# Replacements in a minibinder against FKBP2

The target was the peptidyl-prolyl cis-trans isomerase FKBP2.

Target sequence: MRLSWFRVLTVLSICLSAVATATGAEGKRKLQIGVKKRVDHCPIKSRKGDVLHMHYTGKLEDGTEFDSSLPQNQPFVFSLGTGQVIKGWDQGLLGMCEGEKRKLVIPSELGYGERGAPPKIPGGATLVFEVELLKIERRTEL

Starting binder sequence: ESETVAYVLYAAEMLRRVKDALENGVSKEELEELERMNRILRRRGRKLGKINGSYGTMSGYFREEKMRELRERLREQEEQQ

Predicted starting complex, target first:
């Protein structure tokens, strides 16, 4: 895969060698979604376009934490399915209930790719997120 | 809270326009407008980042990548003229 377009354009700070380890990770390297906490009453499930309020902790496979919303106790807010976040989030957070907790194992193709996001995320990294959906804000347009 | 949601929706609209421009071609005028929107988002994102670092890292990273791609697309289009 030579389309490292977006990650290459990240400033010199990535500095990065486009690592062409396009290993052709196929179906076996798919997004894995585990439900860590289910919610009994779920009248609304997240969908594309929703504004989600989330807590998250992101780690590399070896357990090294690279980011978390928890230290500041401030939810991260973003629009689902709009490209504001990595593809693994845009896919893995669909159909989620308020109060639900998930574990996402995100292959690099759905994360930061072969180049990563230096300094904390190396190229080709599989990412492990634990997330909690706090609130769904949905606009209903007719 | 409402300021955060407004930032998120503004970023989403900007990204929608960037995607449209990448797919359908970008004019110099549209790029200038998107640059203006991006400067606003950078400023607001830094303000939010003082309270919640995630906005300075996760959201802005991909927006900046998209803007770099768009600038390159316009340059390529102008070289073909």
């Amino acid at each position: 895969m030579r389309l490292s377009w977006f990650r290459v354009l990240t400033v010199l700070s990535i500095c990065l060698s486009a690592v062409a380890t396009a290993t052709g990770a196929e179906g076996k390297r798919k997004l894995q979604i585990g439900v860590k906490k289910r919610v009994d009453h779920c009248p609304i499930k997240s969908r594309k376009g929703d504004v989600l309020h989330m807590h998250y902790t992101g780690k590399l496979e070896d357990g090294t934490e690279f980011d978390s919303s928890l230290p500041q106790n401030q939810p991260f807010v973003f629009s689902l399915g709009t490209g504001q976040v990595i593809k693994g989030w845009d896919q893995g957070l669909l159909g989620m209930c308020e109060g639900e907790k998930r574990k996402l194992v995100i292959p690099s193709e759905l994360g930061y790719g072969e180049r990563g996001a230096p300094p904390k995320i190396p190229g080709g990294a599989t990412l492990v997120f634990e997330v909690e959906l706090l609130k769904i804000e949905r606009r209903t347009e007719l | 809270e409402s300021e955060t949601v407004a930032y998120v929706l503004y970023a989403a609209e900007m990204l929608r326009r960037v995607k449209d421009a990448l797919e359908n071609g970008v004019s110099k005028e549209e790029l200038e407008e998107l640059e203006r929107m991006n400067r606003i988002l950078r400023r607001r994102g830094r303000k939010l980042g003082k309270i919640n670092g995630s906005y300075g890292t996760m959201s802005g990273y991909f927006r900046e990548e998209k803007m770099r791609e768009l600038r390159e697309r316009l340059r390529e289009q102008e070289e073909q003229q």

All structures and outcomes came from computational prediction, and nothing was measured in a laboratory.

## Binder helices 1 and 3

When the starting binder was edited by replacing V with L at position 8 and E with R at position 65, it was predicted to bind far less strongly. V8, in helix 1, had packed against target V51, V77, F78 and S79, with a backbone hydrogen bond to Q84. E65, in helix 3, had no stable contact. The mutant could not be placed reliably on the target. The longer leucine may have crowded a snug site, but the two replacements were not tested separately, and neither was kept.

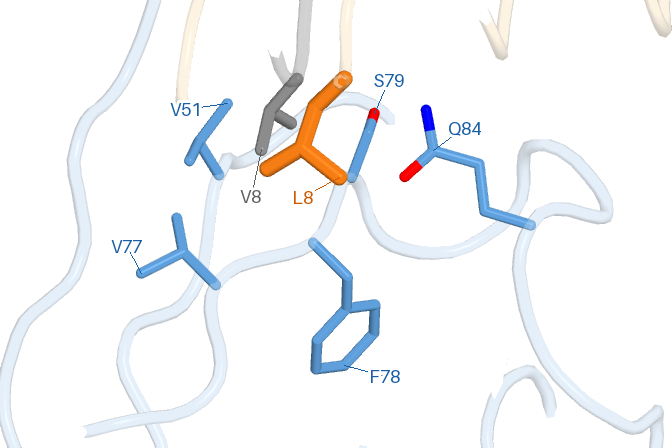
V to L at position 8, with the old side chain in gray, the new one in orange, and target V51, V77, F78, S79 and Q84 in blue. Here and below, any dashes link polar atoms that lie close in one sampled model; a bond that most other predictions lack is treated as absent in the text.

If L were changed to I at position 15 and S to Y at position 54, predicted binding would be essentially untouched. In helix 1, I15 retained the contact with target Q84 and added G83. In helix 3, Y54 still lay against target F76 but lacked the serine's packing and hydrogen bond with Y56. The binder shifted, and its N52 and Y55 lost contacts with target Q74, P75 and F76. These losses carried no evident net cost, and the parent sequence was retained.

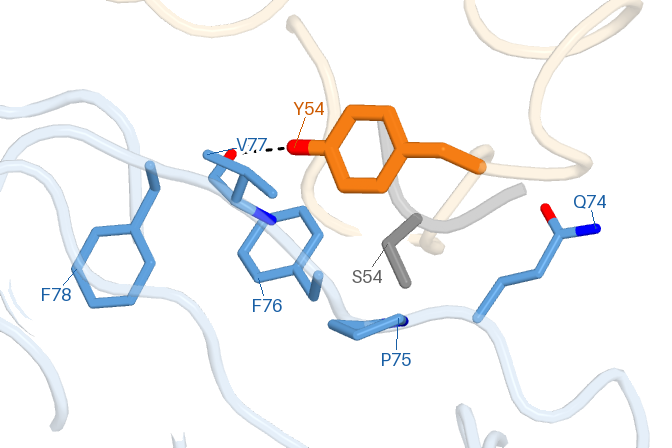
S to Y at position 54 near target Q74, P75, F76, V77 and F78, with the old binder laid onto the new pose.

Once R was replaced with E at position 68, the predicted interaction remained about as strong as in the parent sequence. Neither side chain at this helix 3 position engaged the target consistently, which probably explained why a charge reversal mattered so little. The replacement was not kept.

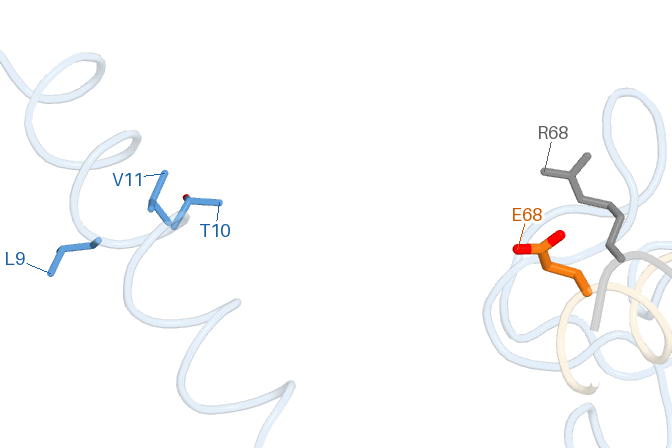
R to E at position 68, with target L9, T10 and V11.

Edited from S to N at position 54 and from R to A at position 68, the binder was expected to bind about as strongly as before. Asparagine, also polar and uncharged, reproduced the serine's hydrogen bond to target Y56 and its packing against Y56 and F76. Alanine, like the arginine it replaced, found no lasting partner. Neither was carried forward.

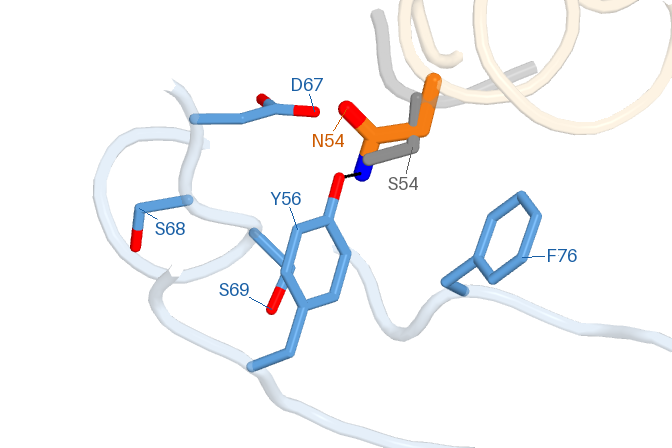
S to N at position 54, with target Y56, D67, S68, S69 and F76.

With R changed to Q at position 68, modelled binding would again be little affected. The neutral glutamine formed no persistent contact either, consistent with a position indifferent to charge. The parent sequence stayed the same.

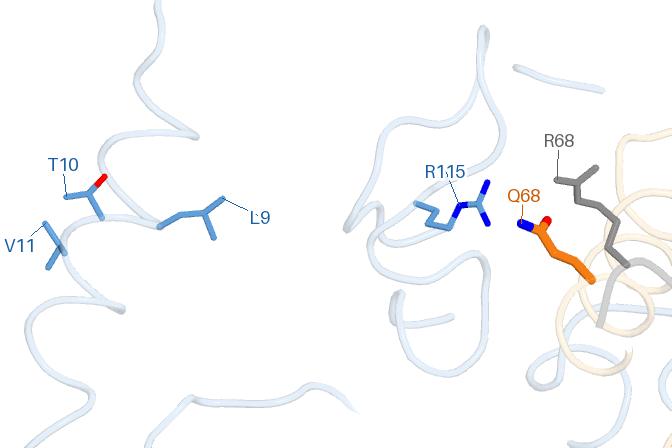
R to Q at position 68, with target L9, T10, V11 and R115.

After V was replaced with I at position 5, the computed interaction was largely preserved. In helix 1, the valine had only grazed target E137. Isoleucine also reached toward V51, H53 and V77, but all its contacts were faint, so the extra methyl group apparently buried little surface. V5 was retained.

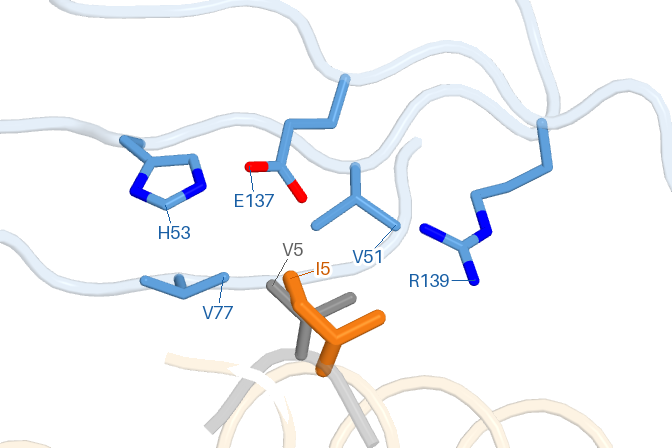
V to I at position 5, with target V51, H53, V77, E137 and R139.

## The middle of helix 3 and the preceding loop

When G was replaced with R at position 60, the binder was predicted to bind more strongly. Neither residue had a stable contact, so direct interactions did not explain the gain. The pose shifted: binder S59 met target Q84, while binder N52 lost its contacts with target Q74 and P75, and binder S54 left target F76. Glycine favors helices poorly, and arginine may have steadied helix 3. This mutant became the parent sequence.

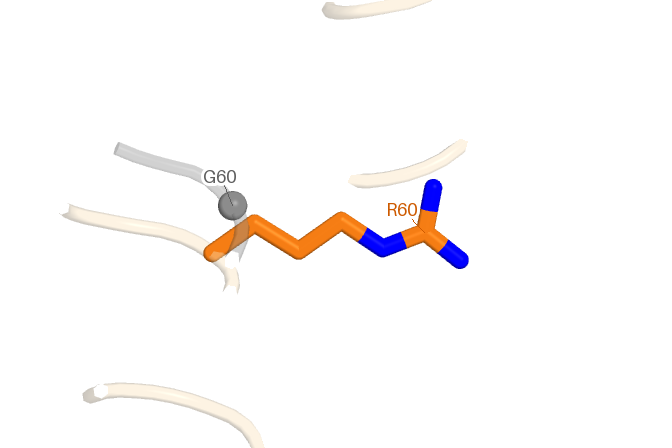
G to R at position 60, with no target residue close enough to be drawn.

If F were then changed to N at position 62, predicted binding would improve. The phenylalanine had rested against target V85, I86 and Y112. Asparagine gave up Y112 but packed against Q84, V85 and I86 and formed hydrogen bonds to the backbone of Q84 and V85. Binder N52, Y55 and Y61 also gained packing against target Q74, V77 and A117, respectively. A less bulky side chain may have let the helix settle more closely, with the amide satisfying exposed backbone groups. N62 was carried forward.

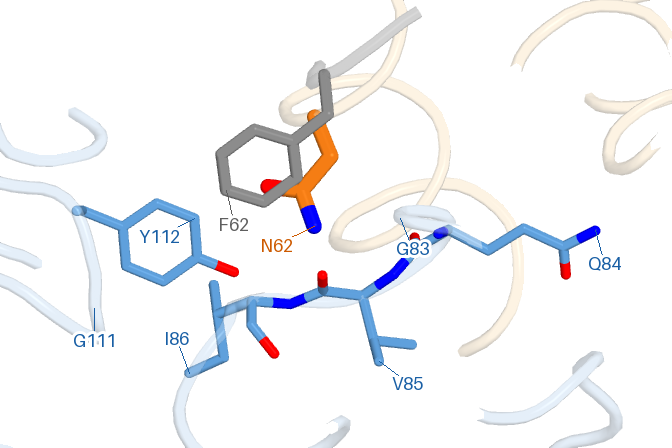
F to N at position 62, with target G83, Q84, V85, I86, G111 and Y112.

Once N was replaced with K at position 52, the modelled interaction was weakened. This residue, in the loop before helix 3, had packed against target Q74, whereas lysine merely brushed Q72. Binder V5 gained target V51, but binder Y55 lost its packing on target V77, and binder N62 lost both its packing and its hydrogen bond with target Q84. The cost may therefore have come from a disturbance passed along helix 3. The replacement was discarded.

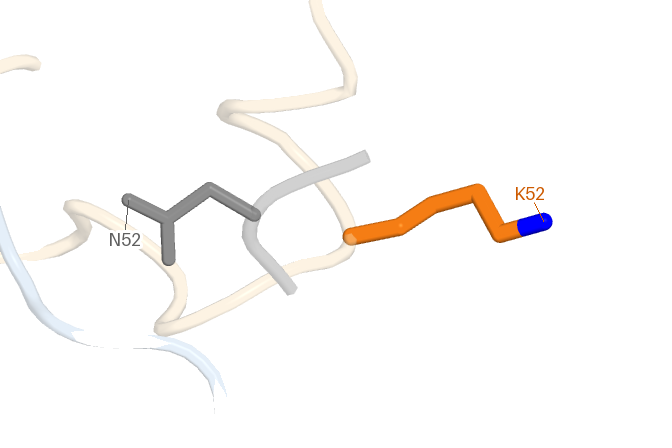
N to K at position 52, with the old binder laid onto the new pose and no target residue close enough to be drawn.

Edited from S to M at position 59 and from N to M at position 62, the binder was predicted to bind far more strongly. S59 had only skimmed target F76 and Q84, whereas M59 packed against both and against F78. M62 kept the packing on Q84, V85 and I86 without the asparagine's hydrogen bonds. Binder S54 regained target F76, and binder M58 exchanged target F129 for Y112, while binder N52 and Y55 lost their packing on target Q74 and V77. Flexible, nonpolar methionines plausibly filled this largely hydrophobic surface better, although their separate contributions were unresolved. Both entered the parent sequence.

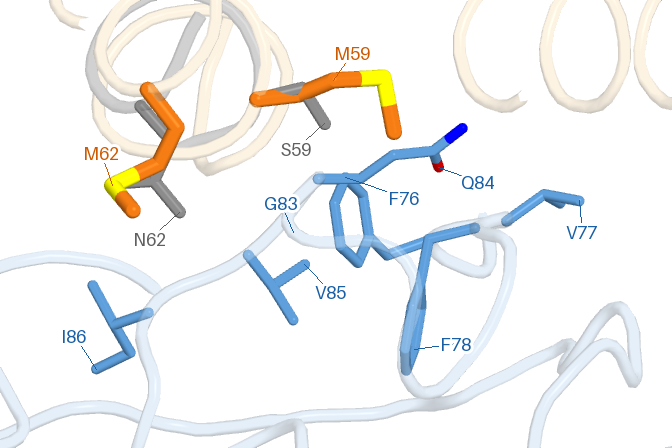
S to M at position 59 and N to M at position 62, with target F76, V77, F78, G83, Q84, V85 and I86.

## Helix 1 and the aromatic residues of helix 3

If V were changed to Y at position 5, computed binding would stay about the same. Tyrosine kept the contact that valine now made with target V51 and extended to E137, but binder L9 lost its packing against target R139. The gain and loss may have offset each other, and V5 was kept.

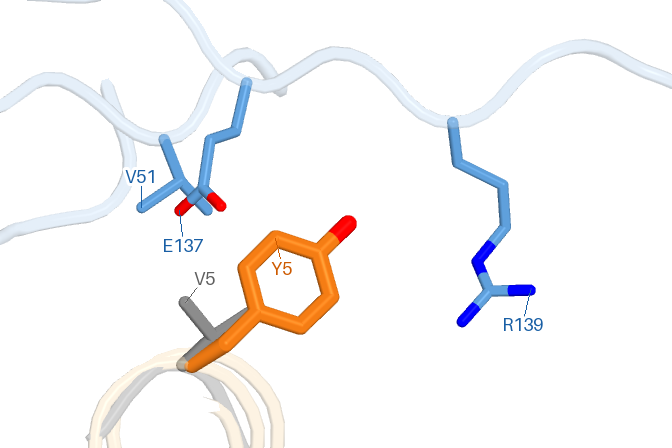
V to Y at position 5 near target V51, E137 and R139, with the old binder laid onto the new pose.

Once A was replaced with S at position 11 and Y with F at position 55, the predicted interaction was undermined. Position 11, in helix 1, had only marginal contact with target Q84 in either form. F55 still packed against target F76 but, lacking a hydroxyl, lost the hydrogen bond to the V77 backbone. Binder S54 also slipped off target F76. The missing hydrogen bond was the likelier cause, though serine could also have destabilized helix 1. Neither replacement was kept.

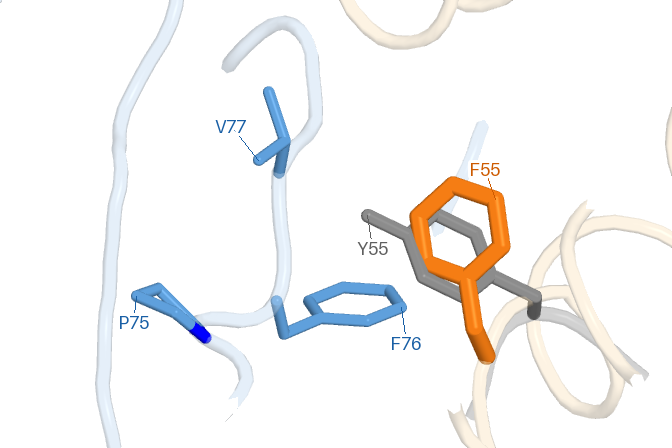
Y to F at position 55, with target P75, F76 and V77.

When Y was replaced with Q at position 61, the binder was expected to bind far less strongly. The tyrosine had packed against target Y112 and formed a hydrogen bond to the G116 backbone, while glutamine hardly reached Y112 or A117. Binder S54 lost a hydrogen bond to target Y56 and its packing on F76, and binder M58 lost target Y112. Renewed packing of binder N52 and Y55 against target Q74 and V77 did not compensate. The ring thus appeared to brace neighboring contacts as well as making its own, and Y61 was retained.

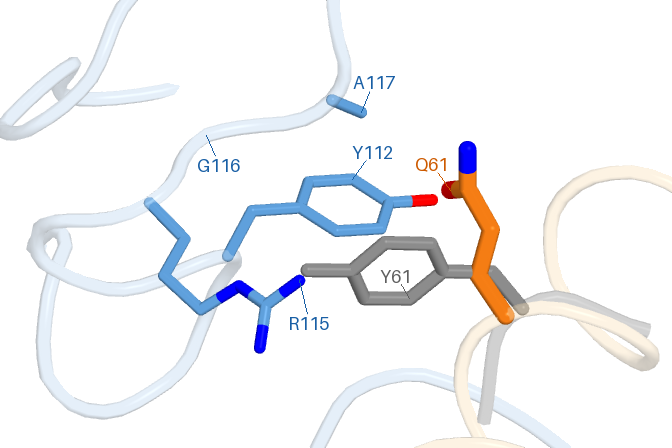
Y to Q at position 61, with target Y112, R115, G116 and A117.

## The interface rim and the cleft near target Y56

If R were changed to Q at position 68 in this later parent sequence, predicted binding would be virtually unaltered. The arginine now lay near the like charge of target R115, and glutamine removed that pairing without forming a stable contact. Any repulsion was presumably weak, and the replacement was not adopted.

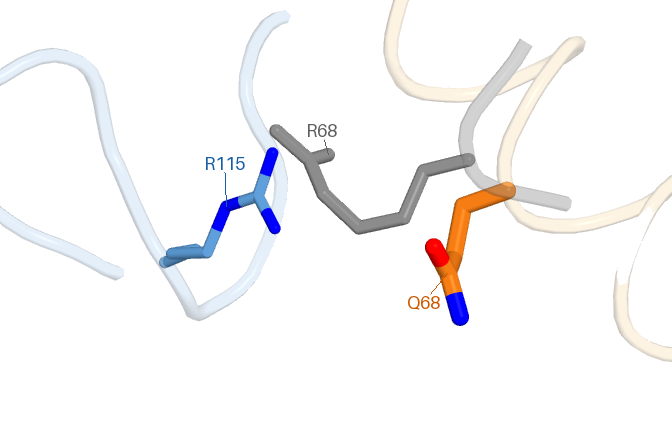
R to Q at position 68, with target R115.

Once L was replaced with I at position 15, this time alone, the modelled interaction was maintained. The packing moved from target Q84 to G83, and binder M59 also lost its contact with Q84. Either nonpolar isomer seemed adequate beside this target loop, and L15 stayed.

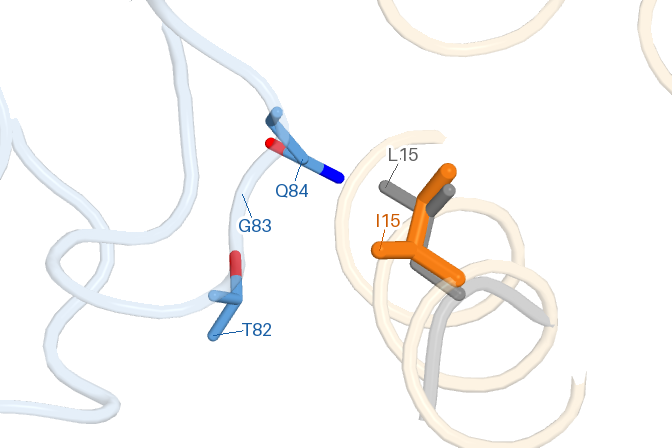
L to I at position 15, with target T82, G83 and Q84.

Edited once more from V to I at position 5, the binder was predicted to bind about as strongly as the parent sequence. Valine's packing against target V51 gave way to glancing contacts with V51, H53, V77, E137 and R139. As with tyrosine, greater reach brought no evident benefit, and V5 remained.

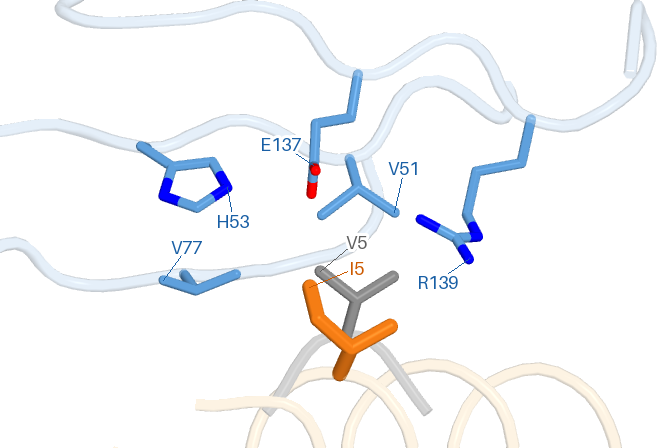
V to I at position 5, with target V51, H53, V77, E137 and R139.

If S were changed to D at position 54 and M to E at position 58, predicted binding would be severely compromised. S54 had formed hydrogen bonds with target Y56 and D67 and packed against Y56 and F76, but aspartate held none of these contacts. M58 had nestled among target V85, I86, W89 and Y112, whereas glutamate retained only Y112, adding a hydrogen bond to it. The salt bridge between binder E65 and target R115 also disappeared. Repulsion from target D67 and the cost of placing a charge in a hydrophobic pocket were both plausible causes, and the mutant could not distinguish them. Both replacements were discarded.

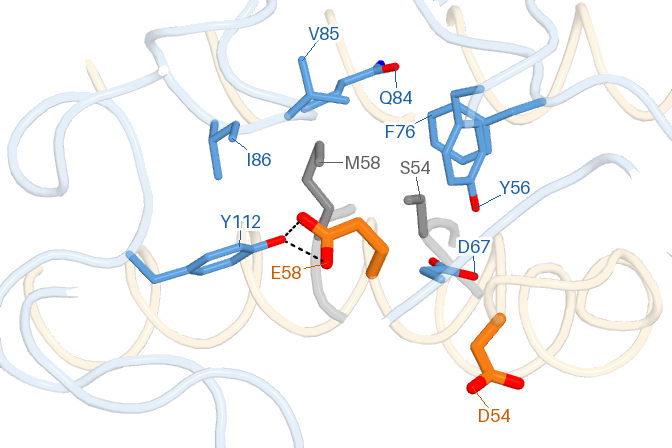
S to D at position 54 and M to E at position 58, with target Y56, D67, F76, Q84, V85, I86 and Y112.

## The complex as a whole

The best design carried S to M at position 59, G to R at position 60 and F to M at position 62. Its interface was modelled with confidence, and it was predicted to bind far more strongly than the starting binder.

Final binder sequence: ESETVAYVLYAAEMLRRVKDALENGVSKEELEELERMNRILRRRGRKLGKINGSYGTMMRYMREEKMRELRERLREQEEQQ

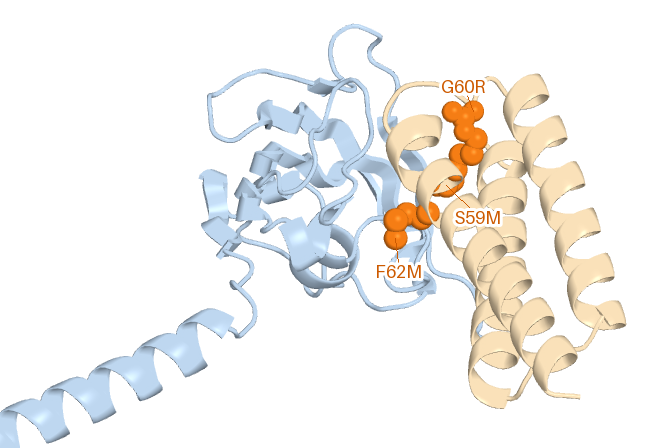
The whole final complex, with the target in pale blue, the binder in pale orange and the side chains that differ from the start as orange spheres.

The predictions favored flexible, nonpolar side chains at binder positions 58, 59 and 62, covering target F76, F78, V85, I86 and W89, although the methionines were only ever introduced or removed in double mutants. At position 62, even asparagine was preferred to the bulkier phenylalanine. Tyrosine was favored at position 61, against target Y112 and G116, and probably at position 55, where its hydroxyl reached the target V77 backbone. Arginine was preferred to glycine at position 60, possibly for helix stability. Helix 1 rested on the target through V8, whose compact side chain seemed worth preserving.

Position 54 accommodated serine, asparagine or tyrosine, all uncharged, and positions 5, 15 and 68 tolerated every replacement tried without gain. The predictions argued against glutamine at position 61, lysine at position 52, and the pairings of L8 with R65, S11 with F55, and acidic residues at positions 54 and 58.